Substitutions in a nanobody designed against a bacterial acylphosphatase

The target is a bacterial acylphosphatase: MQIKDNEGGQGGLLKALHIKVAGRVQGVWFRAGTQKAAQDLDLAGWVRNMPDGAVEIHIQGEKTSVDRLLSWCYHGSCGARVDKVDFNETEVDPLLKGFSIRY

The starting nanobody, numbered sequentially rather than by an antibody scheme: QVQLVETGGGLVQAGGSLRLSCAASGNTSGIDSMGWYRQAPGKQRELVAAIVGKTRILYADSVQGRFTISRDNAKNAVYLQMNSLTPEDTAVYFCNAVLLIRGPTRTLEFYWGQGTQVTVSS

Structure prediction before any mutation:
């Protein structure tokens, strides 16, 4: 997937988002897709399935890359159907490294 | 709510071009993203192209370089110029809009058109 970014190449700003994705998003490889997308963007954080059927994500890293991961959540993995995305900015945790699936 | 109406589908020869249009009406304040998905018979719906927020444009790898998405914000409309079409592009094309709803958190809600058929003959 290709992204055109008109933000002028400003790097270095850190951003963190908490994201909740609702729809047909469990049992469709959504967590694995999130992890791959985050790794390709050099982002740290985690993703997990929620008991209510949603997927919960913490993502942090360079602002443009974080915003690109949020954009990925609009469609998700191939088999997913995204109906709703709740998100908010949150604090960067400087101790997080890499991107993991949590249970 | 938001209603989406697609136009511009049809039958075209391989190598040809089509331009799809989608207009949004109803409660259109807060539209964050508009875009196009497609679904071929027996296949899952897939993203084709989208404009997210003010600046981000996404394309599926299979259409990069051949399709161009654009938006007219004054008309709440999105367009898909499809060039160099192949039979693999045959599908129902759906317009999508994503609305940003502000509250204690921010929420994206997804709306869909009824679809327009694109058929590319060899």
């Amino acid at each position: 997937m290709q992204i055109k970014d008109n933000e002028g190449g400003q790097g270095g700003l850190l951003k963190a988002l908490h994201i909740k994705v609702a729809g047909r998003v469990q049992g469709v490889w959504f967590r694995a897709g999130t992890q791959k997308a985050a790794q390709d963007l050099d982002l740290a954080g985690w993703v997990r399935n929620m008991p209510d059927g949603a997927v919960e994500i913490h993502i942090q890293g360079e602002k443009t890359s974080v915003d690109r991961l949020l954009s990925w959540c609009y469609h998700g993995s191939c088999g997913a159907r995204v109906d709703k995305v709740d998100f908010n900015e949150t604090e960067v945790d400087p101790l997080l490294k890499g991107f993991s699936i949590r249970y | 709510q938001v209603q989406l109406v697609e136009t511009g589908g049809g039958l075209v020869q391989a190598g040809g071009s089509l331009r799809l249009s989608c207009a949004a009406s109803g409660n259109t304040s807060g539209i964050d993203s508009m875009g196009w998905y497609r679904q071929a018979p027996g296949k899952q719906r897939e993203l084709v192209a989208a404009i997210v927020g003010k600046t981000r444009i996404l394309y599926a790898d299979s259409v990069q370089g051949r399709f161009t998405i654009s938006r007219d914000n004054a008309k709440n409309a999105v367009y898909l110029q499809m060039n160099s079409l192949t039979p693999e592009d045959t599908a129902v094309y759906f317009c999508n809009a994503v609305l940003l709803i502000r509250g204690p958190t921010r929420t994206l809600e997804f709306y869909w058109g009824q679809g327009t058929q694109v058929t590319v003959s060899s």

All structures and binding effects here are computed, not measured.

Trial 1 is D32Y, in CDR1 of the starting nanobody, which serves as the first parent. What happens to predicted binding is that it goes down. Neither design has a reliable placement on the target, so contacts cannot explain the difference. The parent stays.

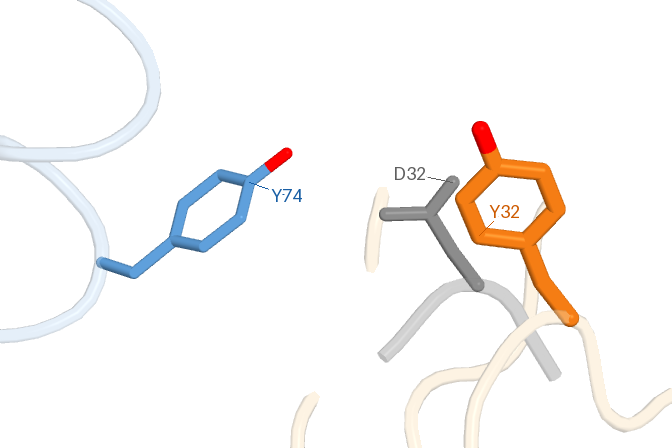
D32Y near target Y74, with the old side chain gray, the new one orange and target residues blue. In every panel, a dashed line is a polar contact in that particular model; only those that persist from model to model count as bonds in the text.

Trial 2 is R106N, in CDR3. As a result, a great deal of predicted affinity is gained. The nanobody now settles into a defined pose, with N106 packed against F87 on a target strand. Their backbones hydrogen bond, and the asparagine side chain also bonds to the F87 backbone. A short amide probably suits this strand better than a long, charged arginine. This variant becomes the parent.

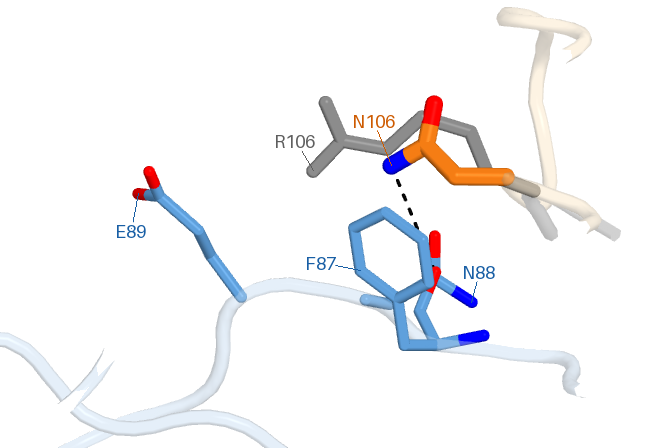
R106N with target F87, N88 and E89.

Trial 3 is D32W. Its predicted effect on binding, judged against the parent, is a large reduction. The aspartate rests against target Y74 and hydrogen bonds to it, whereas the tryptophan variant cannot be placed with confidence. This parent may need that bond or lack room for the ring, and it keeps D32.

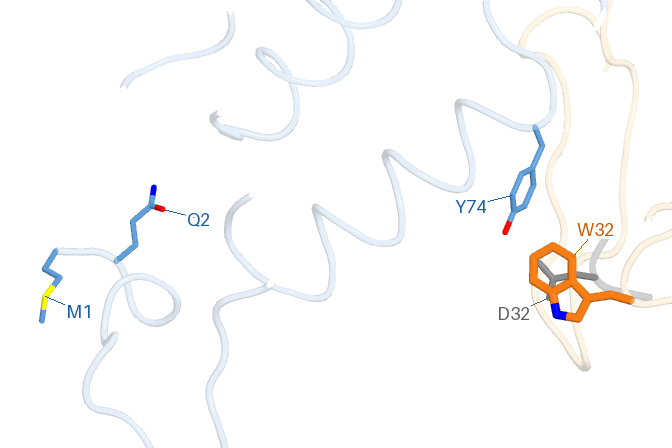
D32W with target M1, Q2 and Y74.

Trial 4 is R102Y, in CDR3. Versus the parent, it is predicted to bind worse. Neither side chain holds a steady target contact, so the effect looks indirect. Binder Y37 and Q44 gain bonds to the backbone of target Y74 and G79, and binder R56 no longer sits close to the like charge of target R68. However, the binder's N106 side chain loses its bond to target F87, which may outweigh those gains. R102 stays.

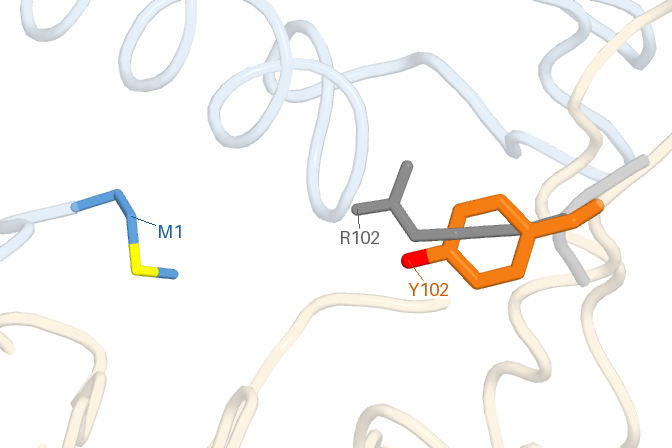
R102Y with target M1.

Trial 5 is F110P, in CDR3. Modelled binding under this substitution is improved. The phenylalanine lies across target Y74 and V82 through V85, while proline touches only Y74. Binder D32, S33 and V52 give up contacts with Y74, but binder L58 now meets target H75 and binder L108 meets target L70. Proline restricts the backbone, so it may hold the loop in a better-fitting shape. F110P joins the parent.

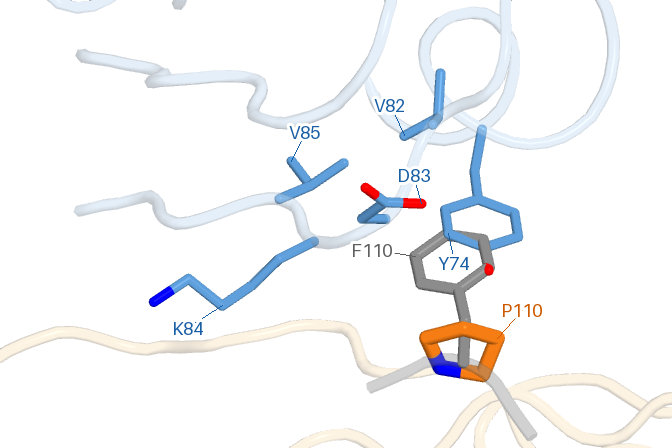
F110P with target Y74 and V82 through V85.

Trial 6 is L100F+P104K, both in CDR3. What the pair produces is much weaker predicted binding. Position 100 packs against target F87 before and after, and position 104 only grazes target N88 either way. The contacts do not explain the loss, and neither substitution can be singled out. Both are dropped.

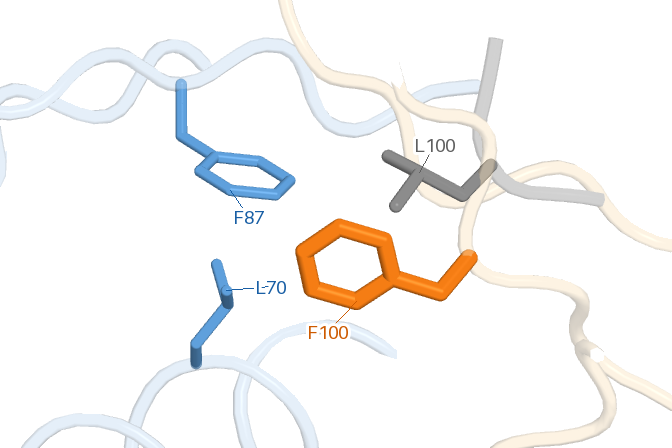
L100F with target L70 and F87.

Trial 7 is R56M+T105I, in CDR2 and CDR3 respectively. Here predicted binding goes down. Methionine keeps the arginine's packing against target R68 without the like charge, but loses its hydrogen bond to target S71. Isoleucine sits against target D86 much as threonine does. The pose also shifts and binder Q44 gains a bond to target R24, so the lost S71 bond is only one possible cause. The parent is unchanged.

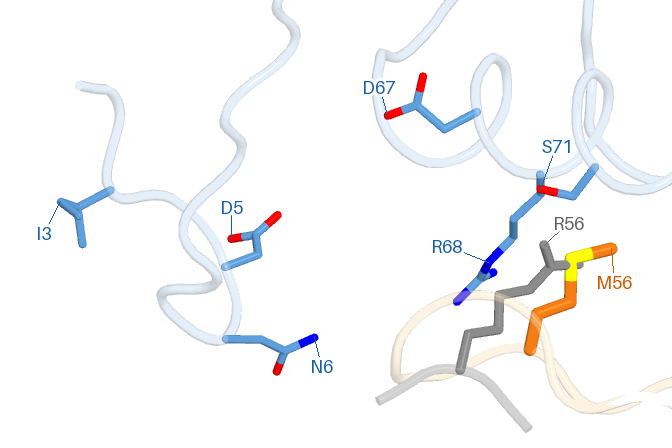
R56M with nearby target residues, including D67, R68 and S71.

Trial 8 is L100G. As a result, much predicted affinity is lost. Leucine packs against target F87, whereas glycine makes no lasting contact, and binder L47 also comes away from target H75. Removing the side chain likely sacrifices hydrophobic packing and loosens CDR3. L100 is retained.

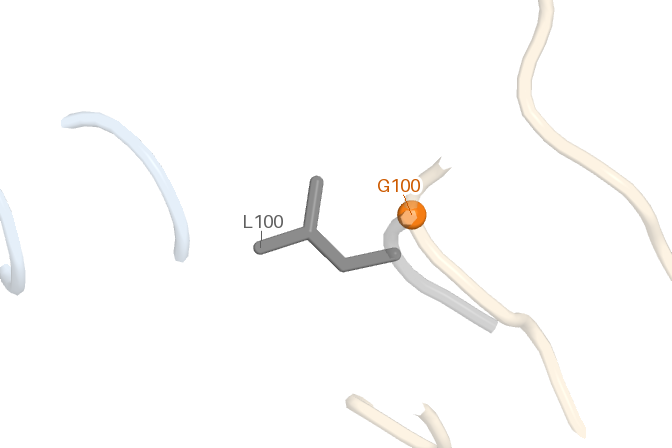
L100G, with the old binder laid onto the new pose and no target residue near enough to draw.

Trial 9 is D32W+E109L, in CDR1 and CDR3. The computed effect on binding, judged against the parent, is an improvement. Neither acidic residue has a steady target contact in the parent. Now W32 lies against L70, S71 and Y74 of the target helix, and L109 against target K84, presumably along its hydrocarbon stem. The contrast with trial 3 may arise because F110P has already removed the aspartate's bond and rearranged the packing around Y74, although E109L could also account for the gain. Both are carried forward.

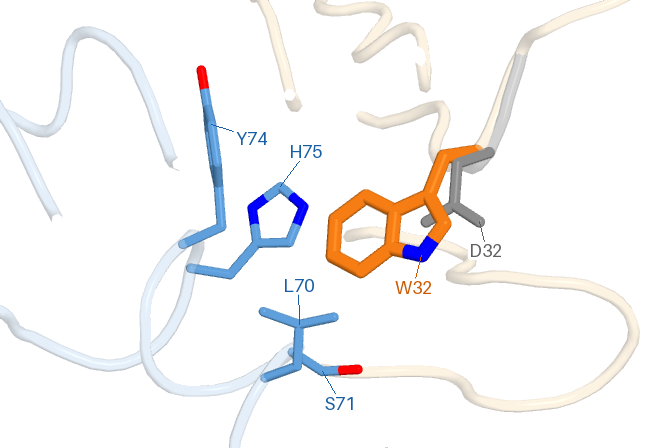
D32W with target L70, S71, Y74 and H75.

Trial 10 is T55S+L108K, in CDR2 and CDR3. Versus the parent, this variant is expected to bind far worse, and its pose becomes uncertain. T55 has no stable contact to lose, but L108 nestles among target L70, Y74, V85 and F87 and pairs its backbone with V85. A charge in that hydrophobic patch is the likelier problem, though the pair does not isolate it. Neither is kept.

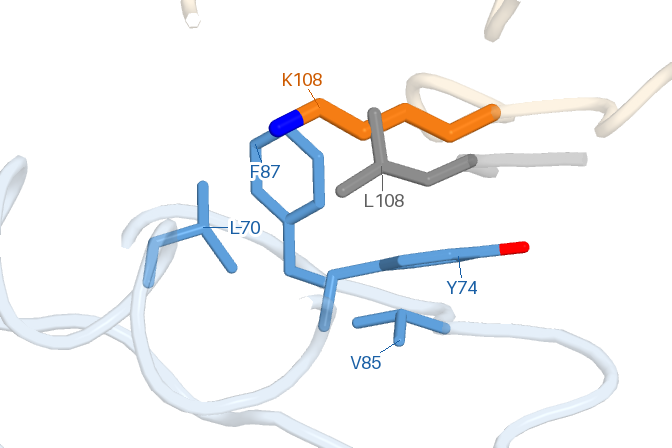
L108K laid onto the earlier design's pose, with target L70, Y74, V85 and F87.

Trial 11 is L108N. Predicted binding under this substitution is severely impaired. Again there is no dependable pose. Asparagine is close to leucine in size but polar, which suggests that the patch leucine occupies needs a nonpolar partner. L108 stays.

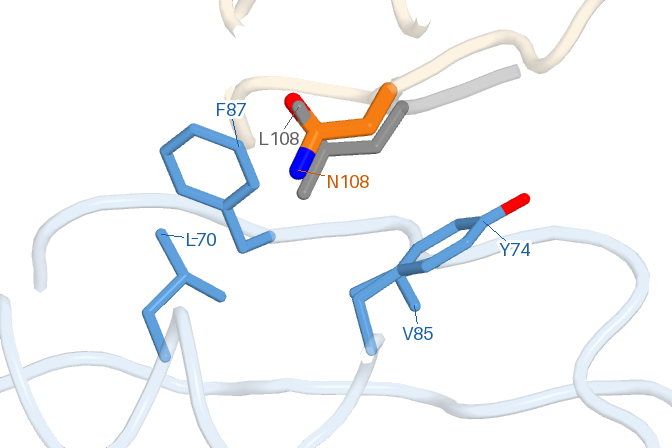
L108N laid onto the earlier design's pose, with target L70, Y74, V85 and F87.

Trial 12 is R56G+L108F. What it produces is far weaker modelled binding. Phenylalanine keeps the leucine's partners and backbone bond, while glycine gives up target R68 and S71. Binder W32 also parts from target Y74, and binder P110 from target D83. The missing arginine, the bulkier ring or both could be responsible. The parent stands.

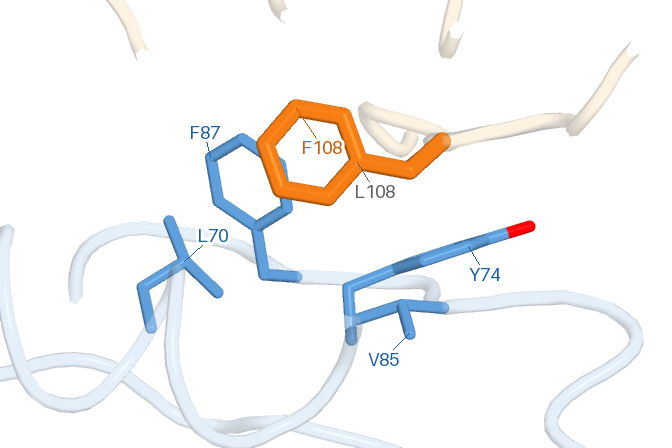
L108F with target L70, Y74, V85 and F87.

Trial 13 is P104E. What happens to predicted binding is that it stays about where it is. Both residues merely brush target N88, so this loop position appears to contribute little directly. The parent keeps its proline.

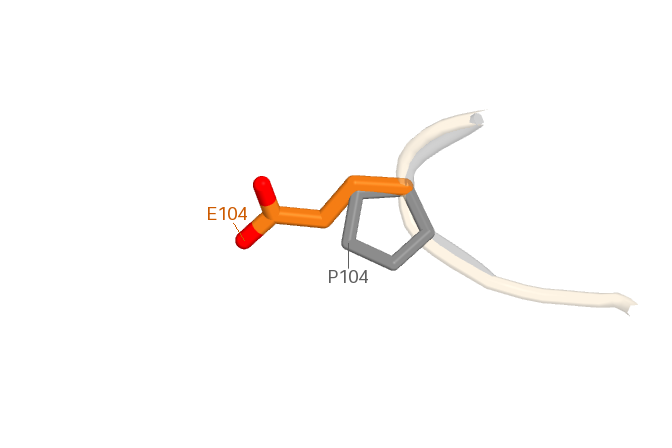
P104E, with no target residue near enough to draw.

Trial 14 is S33V, in CDR1. As a result, computed affinity falls sharply. Serine hydrogen bonds to target H75, while valine has no hydroxyl and finds no steady partner. Binder Y37 and A50 lose their packing against H75, and binder W32 leaves target Y74, although binder N96 gains a bond to it. The branched side chain seems to unsettle its neighbours. S33 remains.

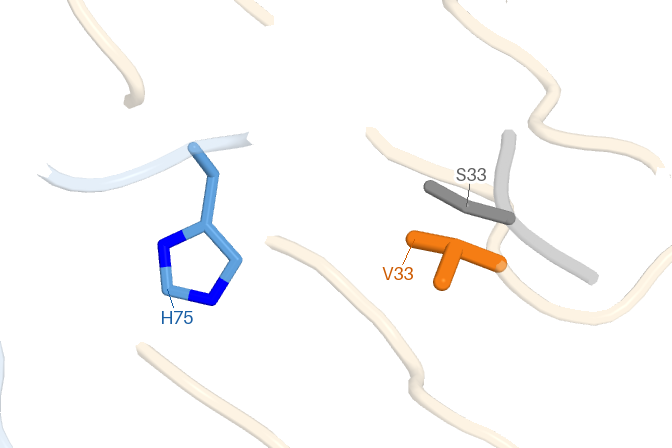
S33V with target H75.

Trial 15 is V52S, in CDR2. Its predicted effect on binding, judged against the parent, is a reduction. Valine only skims target S71 and H75. Serine adds a hydrogen bond to S71, but binder P110 loses touch with target D83. A new bond may bring little when both partners must shed water to form it. V52 stays.

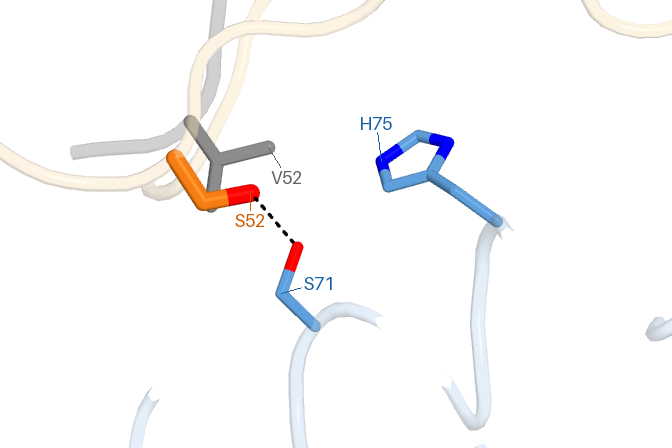
V52S with target S71 and H75.

Trial 16 is N96Y, at the base of CDR3. Versus the parent, it is predicted to bind much worse. Asparagine hardly reaches target H75, whereas tyrosine packs against it and bonds to it. Yet binder A50 loses H75 and binder W32 loses target Y74, suggesting that the ring wedges existing contacts apart. It is not kept.

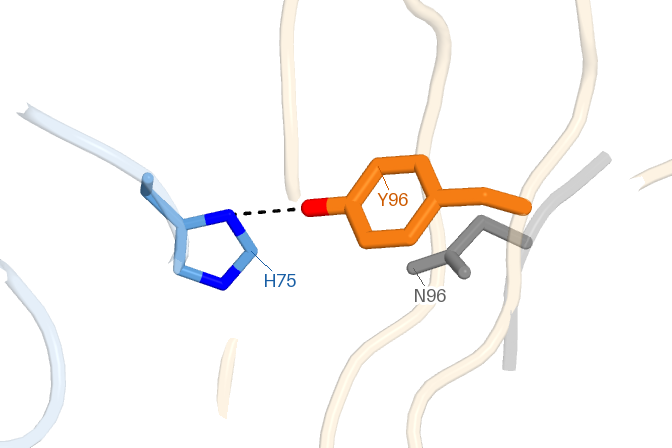
N96Y with target H75.

Trial 17 is S33T. Modelled binding under this substitution is greatly impaired. Threonine preserves the bond to target H75 and adds packing there, and binder V52 gains contact with target S71. But as with valine, binder W32 and Y37 lose their packing against target Y74 and H75 respectively. Since the hydroxyl survives, the branching shared by valine and threonine is the likelier difficulty. The parent keeps serine.

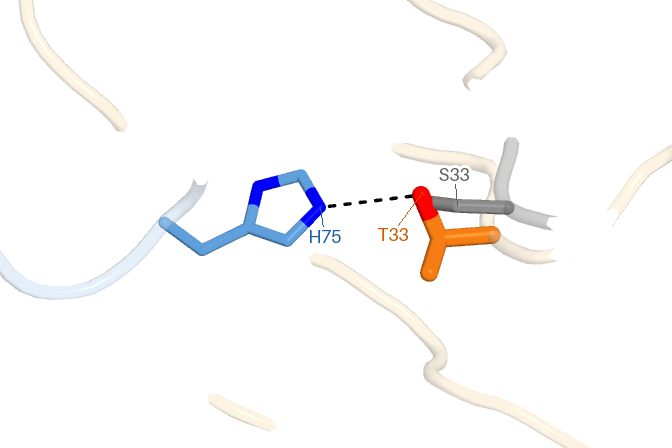
S33T with target H75.

The best design overall comes from trial 9 and carries D32W+R106N+E109L+F110P. It has a confidently modelled interface and is predicted to bind far better than the start.

Its sequence: QVQLVETGGGLVQAGGSLRLSCAASGNTSGIWSMGWYRQAPGKQRELVAAIVGKTRILYADSVQGRFTISRDNAKNAVYLQMNSLTPEDTAVYFCNAVLLIRGPTNTLLPYWGQGTQVTVSS

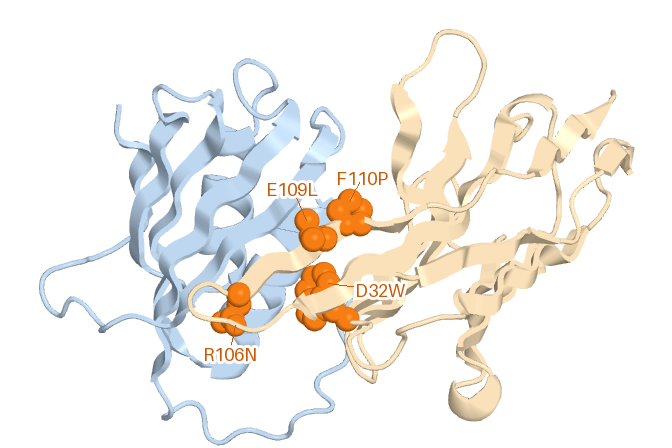
The final complex, with the target pale blue, the binder pale orange and the side chains that differ from the start as orange spheres.

Against this target, the predictions favor a CDR3 that runs along the strand from D83 to F87, with binder N106 and L108 bonding backbone to backbone with target F87 and V85. They favor a short amide at binder position 106, hydrophobic leucines at 100 and 108, and proline at 110. In that setting, tryptophan at 32 against the target helix and leucine at 109 against target K84 help as a pair. Arginine at 56, bonded to target S71, seems worth keeping despite the nearby like charge, though it is never varied alone.

Around target H75, which binder Y37, L47, A50 and L58 already enclose, the predictions favor a small, unbranched serine at 33 and a modest side chain at 96. They argue against adding bulk there, stripping the side chain from 100, making 108 polar, or gaining a hydrogen bond at the expense of existing packing.